# A nanobody against a TlpA family protein from Brevibacterium

The target is a TlpA disulfide reductase family protein from Brevibacterium, or possibly one domain of it: MKLAGQTTSGDSFDLHDWHGSPVVLNLWYAACPPCREEAPDLQKSYESFREERVRFLGINVRDQAAASDAFTRHFGITYPSMLDNEGRAVSALSGLLPPQAVPSTVVLDSNGRPAARVVGIVDRSTLDGLITDVLDEETR

The starting binder is a nanobody of 114 residues: DVQLQESGGGLVQAGGSLRLSCAASGSTSSILMMGWWRQAPGKEREFVARITSKGRTRLADSVKGRFTISIDSAENTLALQMNRLKPEDTAVYYCFALADDTYWGQGTQVTVSS

Modelled complex:
Amino acid sequence: MKLAGQTTSGDSFDLHDWHGSPVVLNLWYAACPPCREEAPDLQKSYESFREERVRFLGINVRDQAAASDAFTRHFGITYPSMLDNEGRAVSALSGLLPPQAVPSTVVLDSNGRPAARVVGIVDRSTLDGLITDVLDEETR
Amino acid sequence: DVQLQESGGGLVQAGGSLRLSCAASGSTSSILMMGWWRQAPGKEREFVARITSKGRTRLADSVKGRFTISIDSAENTLALQMNRLKPEDTAVYYCFALADDTYWGQGTQVTVSS
Repeated sequence: MKLAGQTTSGDSFDLHDWHGSPVVLNLWYAACPPCREEAPDLQKSYESFREERVRFLGINVRDQAAASDAFTRHFGITYPSMLDNEGRAVSALSGLLPPQAVPSTVVLDSNGRPAARVVGIVDRSTLDGLITDVLDEETR
Repeated sequence: DVQLQESGGGLVQAGGSLRLSCAASGSTSSILMMGWWRQAPGKEREFVARITSKGRTRLADSVKGRFTISIDSAENTLALQMNRLKPEDTAVYYCFALADDTYWGQGTQVTVSS
């Protein structure tokens, strides 16, 4: 999967540079009630896998930077988010997810290939299991 | 809920060996991975090694070739075999388990004298 851009903090990213690490992509927006419900579990999962070099990227599909930043500050989210105002991330995921599937979570393996997806709310136990499955599939 | 009990720490001379153990009890069937972190005085906790429930291992670069992580499924016991110990391996070693939450043991002291 190919995706590059800027995070809301202004840092550039390119998923190609993240090869070697599993990646969790989470589609969300600030006024989304189930997005709010899953946010603490996403952050806990991120913290649990930080030493495994698992990367997380939030993909905000609707908001401007101010609303995105307010959400991440409120829920204590420490992984980066991008704004997808141009629809590049949604377009890159169109073969994996239904239209307007928010929230959704996609787990990429260390080669940037989709390994799992969850449409709708995801809890910590489900996400941790999916990430661990990807880690188990990696070459030693 | 998972309970972890560490053992096997102690004082050893540089070049020596120790074997740490961590016994897991409680809801152990939900464990996704177990492993070890360590913390030297005045330093942050650092990763040492982990093993997943399917046996996939990862070790920190600083201990590769010297440490081996394993699990005895018959006794639900995690082990860390530590060979060719160096003074910089001196730390409190904490067992962890990832399940419905992250669980930690109380730690066991390893001291390597020069």

All structures and binding effects described here are computational predictions, not experimental measurements. Residues are numbered sequentially along each chain, without an antibody numbering scheme.

The site is largely helical and acidic. One stretch of the target presents S48, F49, E51 and E52. Another runs from R124 past D128, T132 and D136 into a loop bearing E138 and R140.

In the starting binder, R50 and R58 of CDR2 form salt bridges with target E52, while T52, K54 and R56 gather around target D136. Framework residues W37 and F47 rest against target E51, and L32 of CDR1 lies over target D128 and G129. In CDR3, L98 meets target F49, while D101 and T102 engage target R124.

Each mutant is made from, and compared with, the best design so far, called the template.

## R56K and T102D

With R56K and T102D, the predicted affinity for the target rises. Binder R56 lay close to the like charge of target R140. Lysine loses that contact and a hydrogen bond to the target D136 backbone, but keeps the one to E138. At binder position 102, aspartate replaces a hydrogen bond to target R124 with a salt bridge and adds a hydrogen bond to target S48. Better charge matching at either position could explain the gain, and the mutant becomes the template.

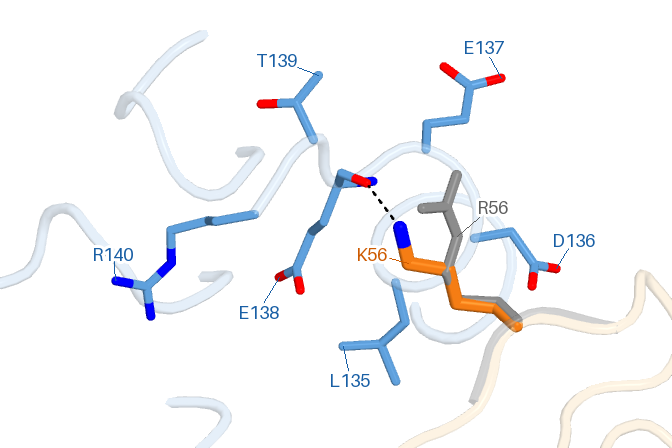
R56K near target D136, E138 and R140, with the old side chain gray, the new one orange and target residues blue. The close-ups each come from a single predicted structure, whose polar contacts are dashed; some don't hold up in repeat predictions, and the text doesn't count them.

## R58N and L98W

This mutant is predicted to engage the target far less strongly than the template, and its pose changes. Binder R58 formed salt bridges with target E51 and E52, whereas the neutral N58 lies against target E138. Binder position 98 leaves target F49 for the target's own R50 and R53. Lost charge pairing and added bulk may both contribute, and neither substitution is kept.

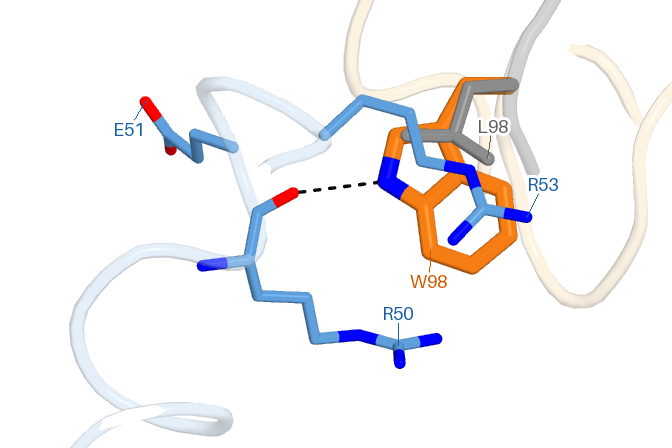
L98W near target R50, E51 and R53, with the old binder laid onto the new pose.

## L32Y, K54H and L98W

In the predictions, these substitutions are a large setback. The replaced residues touched target D128, D136 and F49, respectively. The mutant cannot be placed reliably on the target, so its new contacts are unknown. The aromatic rings may crowd spaces that fit leucine, and histidine offers less positive charge to the acidic surface. The template stands.

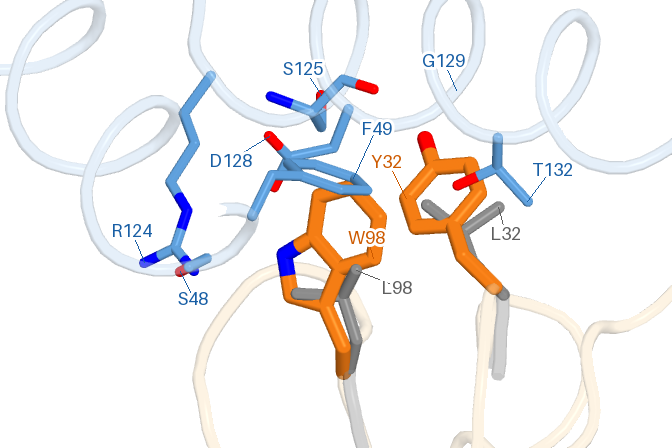
L98W and L32Y near target F49, D128 and G129, with the mutant laid onto the template's pose.

## L98E and D100S

Versus the template, this mutant is expected to bind far worse, and it is dropped. No dependable arrangement of the complex emerges. Glutamate would bring negative charge beside target F49 in an already acidic site, while serine removes a charge that only grazed target R124.

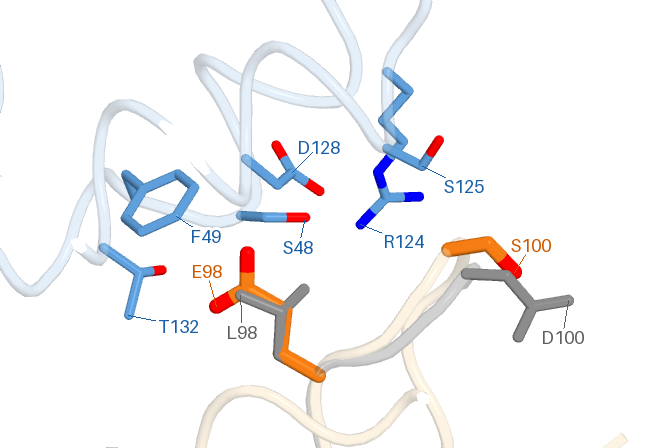
L98E and D100S near target F49, R124 and D128, overlaid on the template's pose.

## L32I, R50S and T52K

With these substitutions, predicted affinity falls sharply and the binding geometry becomes uncertain. Serine cannot reproduce the salt bridge from binder R50 to target E52. Lysine is much longer than binder T52, which fitted against target T132 and hydrogen-bonded to D136, and isoleucine reshapes the contact with target D128. None is retained.

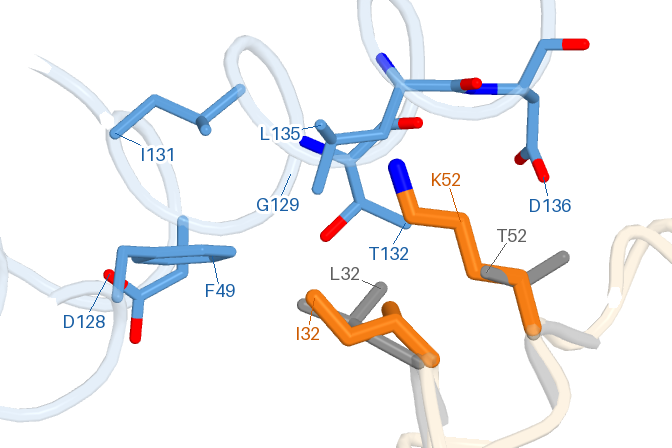
T52K and L32I near target D128, T132 and D136, overlaid on the template's pose.

## R50K and L98I

This mutant is modelled as engaging the target much less strongly, with no well-defined pose, and is set aside. Both substitutions are conservative, preserving the charge facing target E52 and the hydrocarbon facing target F49. The loss suggests that reach or shape matters at one or both positions.

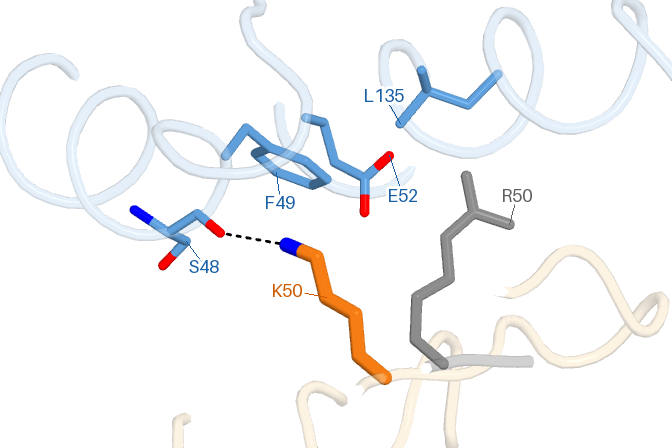
R50K near target F49, E52 and L135.

## L32Y, R58H and L98Y

The computed result is a major setback, leaving the template unchanged. Histidine is shorter than arginine and mostly neutral, so it probably cannot sustain the salt bridges to target E51 and E52. The tyrosines would add bulk against target D128 and F49, though no trustworthy pose is available to confirm crowding.

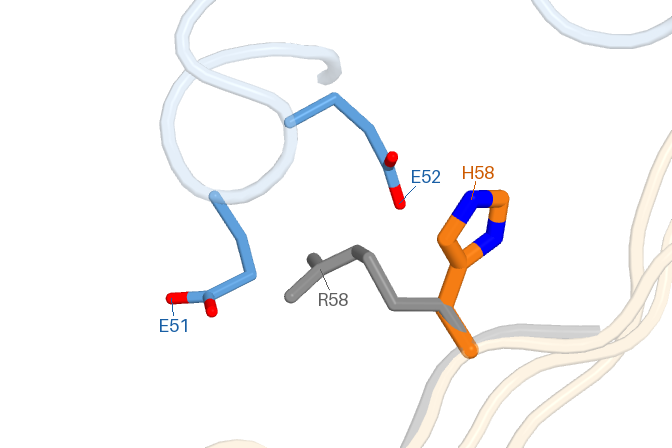
R58H near target E51 and E52, overlaid on the template's pose.

## S30R, M33L and D100G

Versus the template, this mutant is predicted to bind better. Binder R30 brushes target S125, where serine had no steady partner, and binder L33 loses methionine's light contacts with target F49, T132 and L135. Binder G100 skims target R124 and S125, while binder L98 gains a contact with target D128.

These small shifts do not clearly explain the gain, although a more positive binder may suit the acidic site. All three substitutions enter the template.

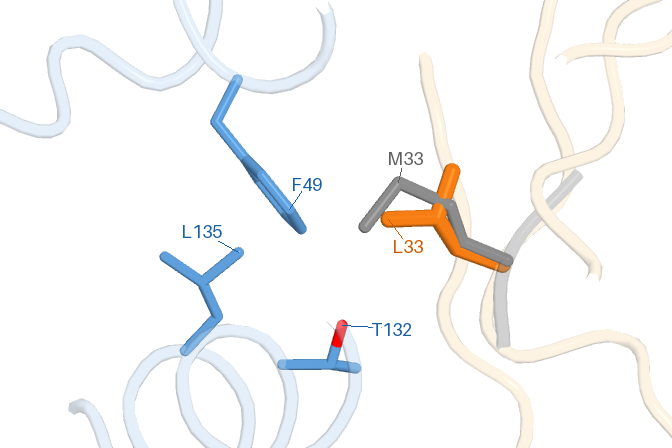
M33L near target F49, T132 and L135.

## R50Y, R58T and D102N

With this set, modelled affinity drops steeply, and the binder has no reliable placement. The substitutions remove both arginines that paired with target E52 and one aspartate that paired with target R124. Losing these salt bridges is a likely cause, and the template is retained.

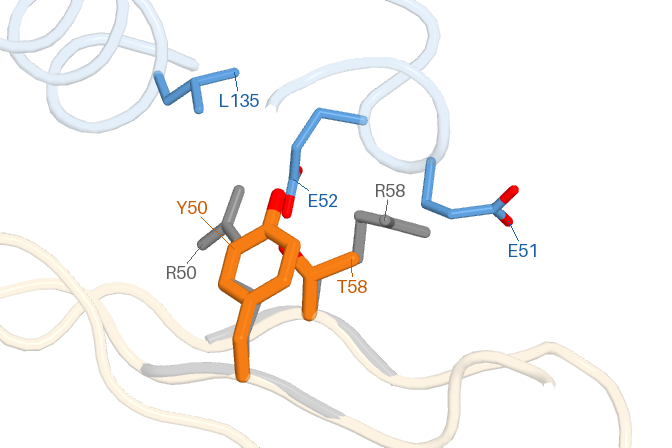
R50Y and R58T near target E51, E52 and L135, overlaid on the template's pose.

## R50Y and L98R

This mutant is expected to engage the target far more weakly and is discarded. Tyrosine removes a charge facing target E52, while arginine puts a broad, charged group where leucine met target F49 and D128. The new contacts are unresolved, and the two effects cannot be separated.

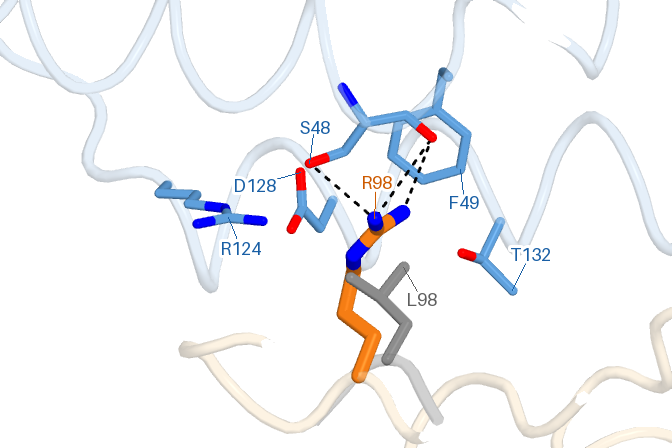
L98R near target F49, R124 and D128.

## T52I and L98T

The prediction for this pair is a severe setback, with no settled pose. Isoleucine lacks the hydroxyl through which binder T52 can bond to target D136, and threonine at binder position 98 offers less reach toward target F49 and D128. Either loss could matter, and neither substitution is carried forward.

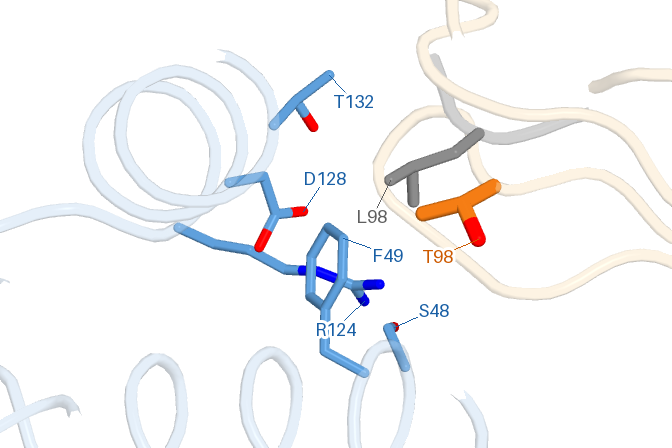
L98T near target S48, F49 and D128.

## L32F, R50Y and D102N

Compared with the template, this mutant is computed to bind far worse, and it is not adopted. Its orientation is uncertain, but it lacks charges that paired with target E52 and R124. Phenylalanine may also fit poorly where binder L32 lay against target D128, G129 and T132.

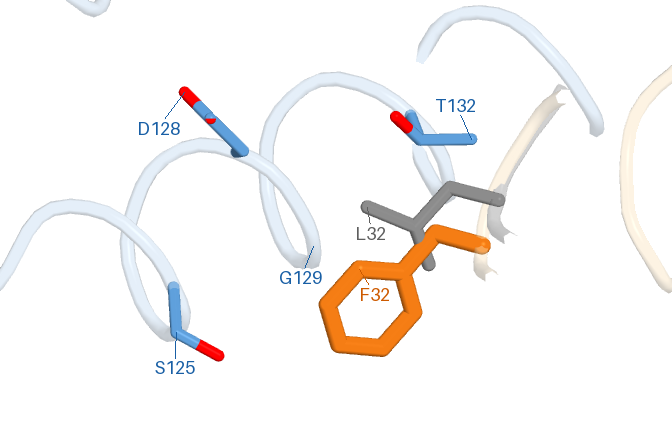
L32F near target D128, G129 and T132.

## K54F and T57D

With K54F and T57D, expected affinity falls greatly, so the template stays. Binder K54 rested on target D136, and binder T57 only just reached target R140. No credible pose shows what replaces these contacts. Both substitutions make CDR2 less positive, which plausibly weakens its attraction to the acidic helix.

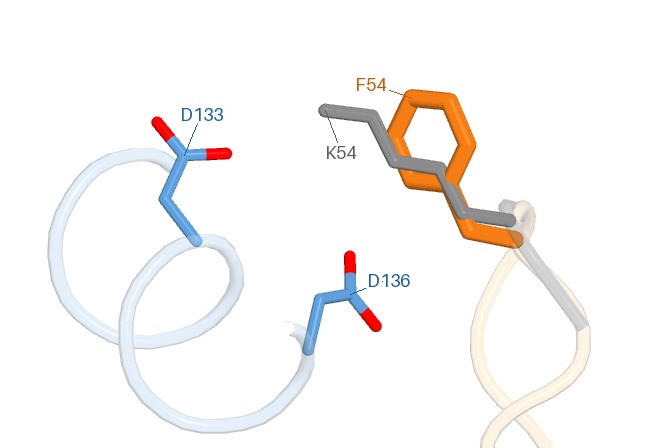
K54F near target D133 and D136.

## R50Y and D102T

This mutant is predicted to engage the target much less strongly, lacks a dependable pose, and is not kept. It gives up charges that formed salt bridges with target E52 and R124. Because T102 was compatible with the starting binder's interface, suspicion leans toward R50Y, though that substitution is not tested alone.

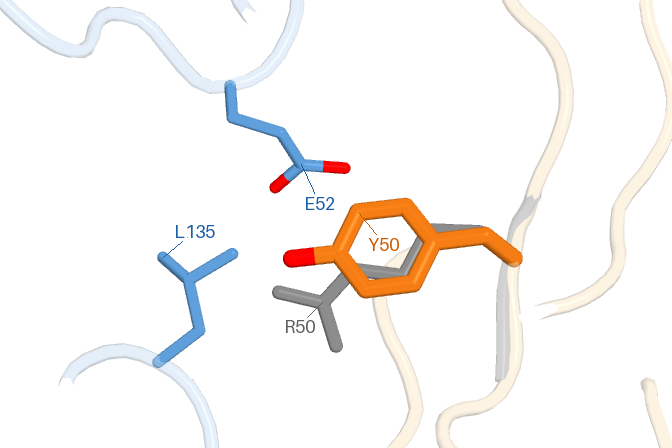
R50Y near target E52 and L135, overlaid on the template's pose.

## L33M and L98K

The predicted result of L33M and L98K is an improvement. The restored methionine lightly touches target F49, E52, T132 and L135. Binder K98 gives up leucine's contact with target D128 but still lies against target F49, and adds hydrogen bonds to the side chain and backbone of target S48. Elsewhere, binder K56 gains a hydrogen bond to the target R140 backbone, and binder R58 a salt bridge with target E51.

Lysine's flexible hydrocarbon stem and polar tip may suit this spot despite the like charge of target R124 nearby, but methionine may share the credit. The mutant becomes the template.

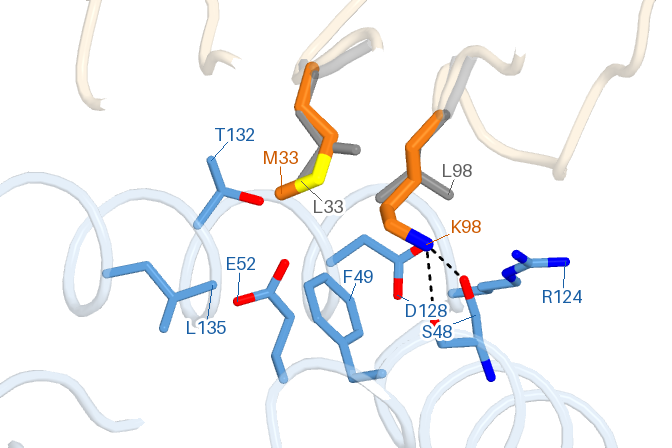
L98K and L33M near target S48, F49, R124 and T132.

## R50S and R58K

Versus the template, this mutant is modelled as binding far worse, with its placement in doubt, and is set aside. Serine removes one partner of target E52. Lysine keeps the charge of binder R58, but may be unable to span target E51 and E52 as the broader guanidinium group does.

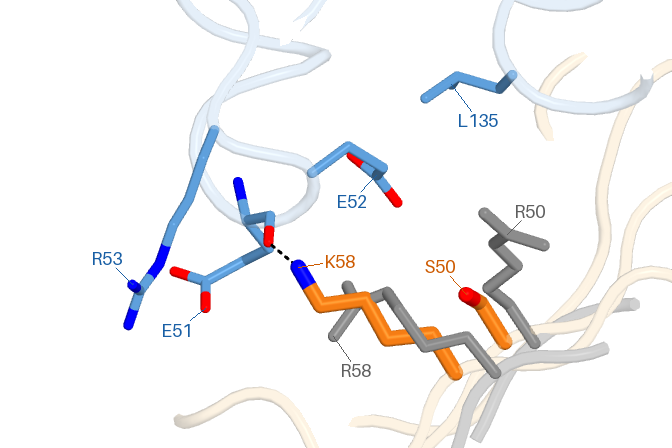
R58K and R50S near target E51, E52 and R53.

## T52Q and R58Y

With T52Q and R58Y, computed affinity falls markedly, and no clear binding mode remains. Glutamine may be too long for threonine's place against target T132 and D136, and tyrosine cannot replace the salt bridges to target E51 and E52. The template is unchanged.

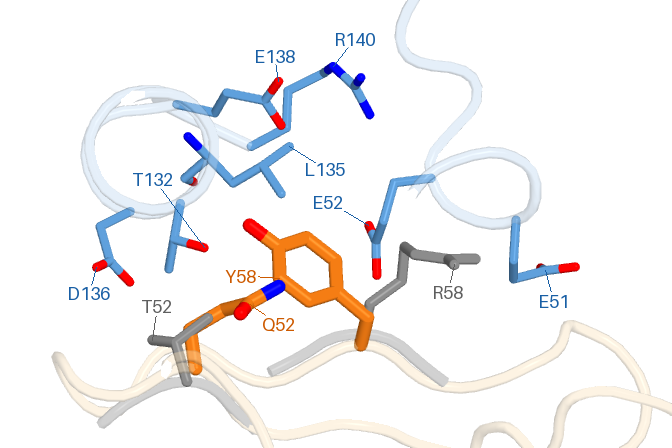
R58Y and T52Q near target E51, E52, T132 and D136, overlaid on the template's pose.

## The resulting design and the target's preferences

The best design overall carries S30R, R56K, L98K, D100G and T102D. It is predicted to bind far better than the starting nanobody, and its interface is modelled with confidence.

Its sequence is: DVQLQESGGGLVQAGGSLRLSCAASGSTSRILMMGWWRQAPGKEREFVARITSKGKTRLADSVKGRFTISIDSAENTLALQMNRLKPEDTAVYYCFAKAGDDYWGQGTQVTVSS

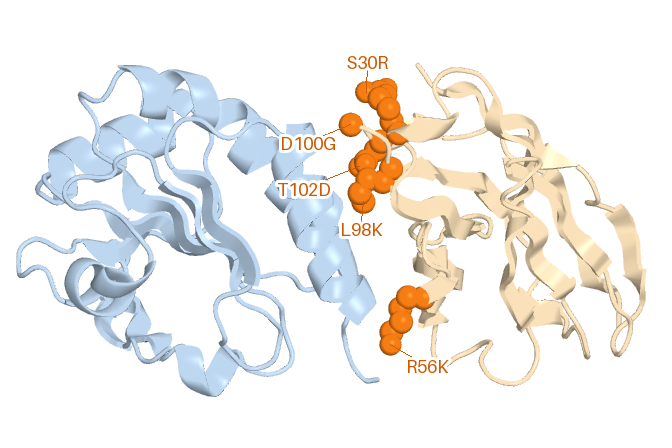
The whole final complex, with the target pale blue, the binder pale orange and side chains that differ from the start as orange spheres.

The predictions favor a binder that matches the site's charges locally. Arginines at binder positions 50 and 58 address the target's E51 and E52 patch, with framework W37 and F47 alongside. Aspartates at binder positions 101 and 102 pair with target R124. Around target D136 and the following loop, the favored binder has a small hydrogen-bonding threonine at 52 and lysines at 54 and 56.

Shape appears to matter too. The best design keeps leucine at 32 against the helix at target G129, and has lysine at 98 to reach both target F49 and S48.

The predictions disfavor combinations that replace binder R50, T52 or R58, put aromatic rings at 32 or 98, or make CDR2 more acidic. Because every mutant carries several substitutions, each preference at a single position remains an inference.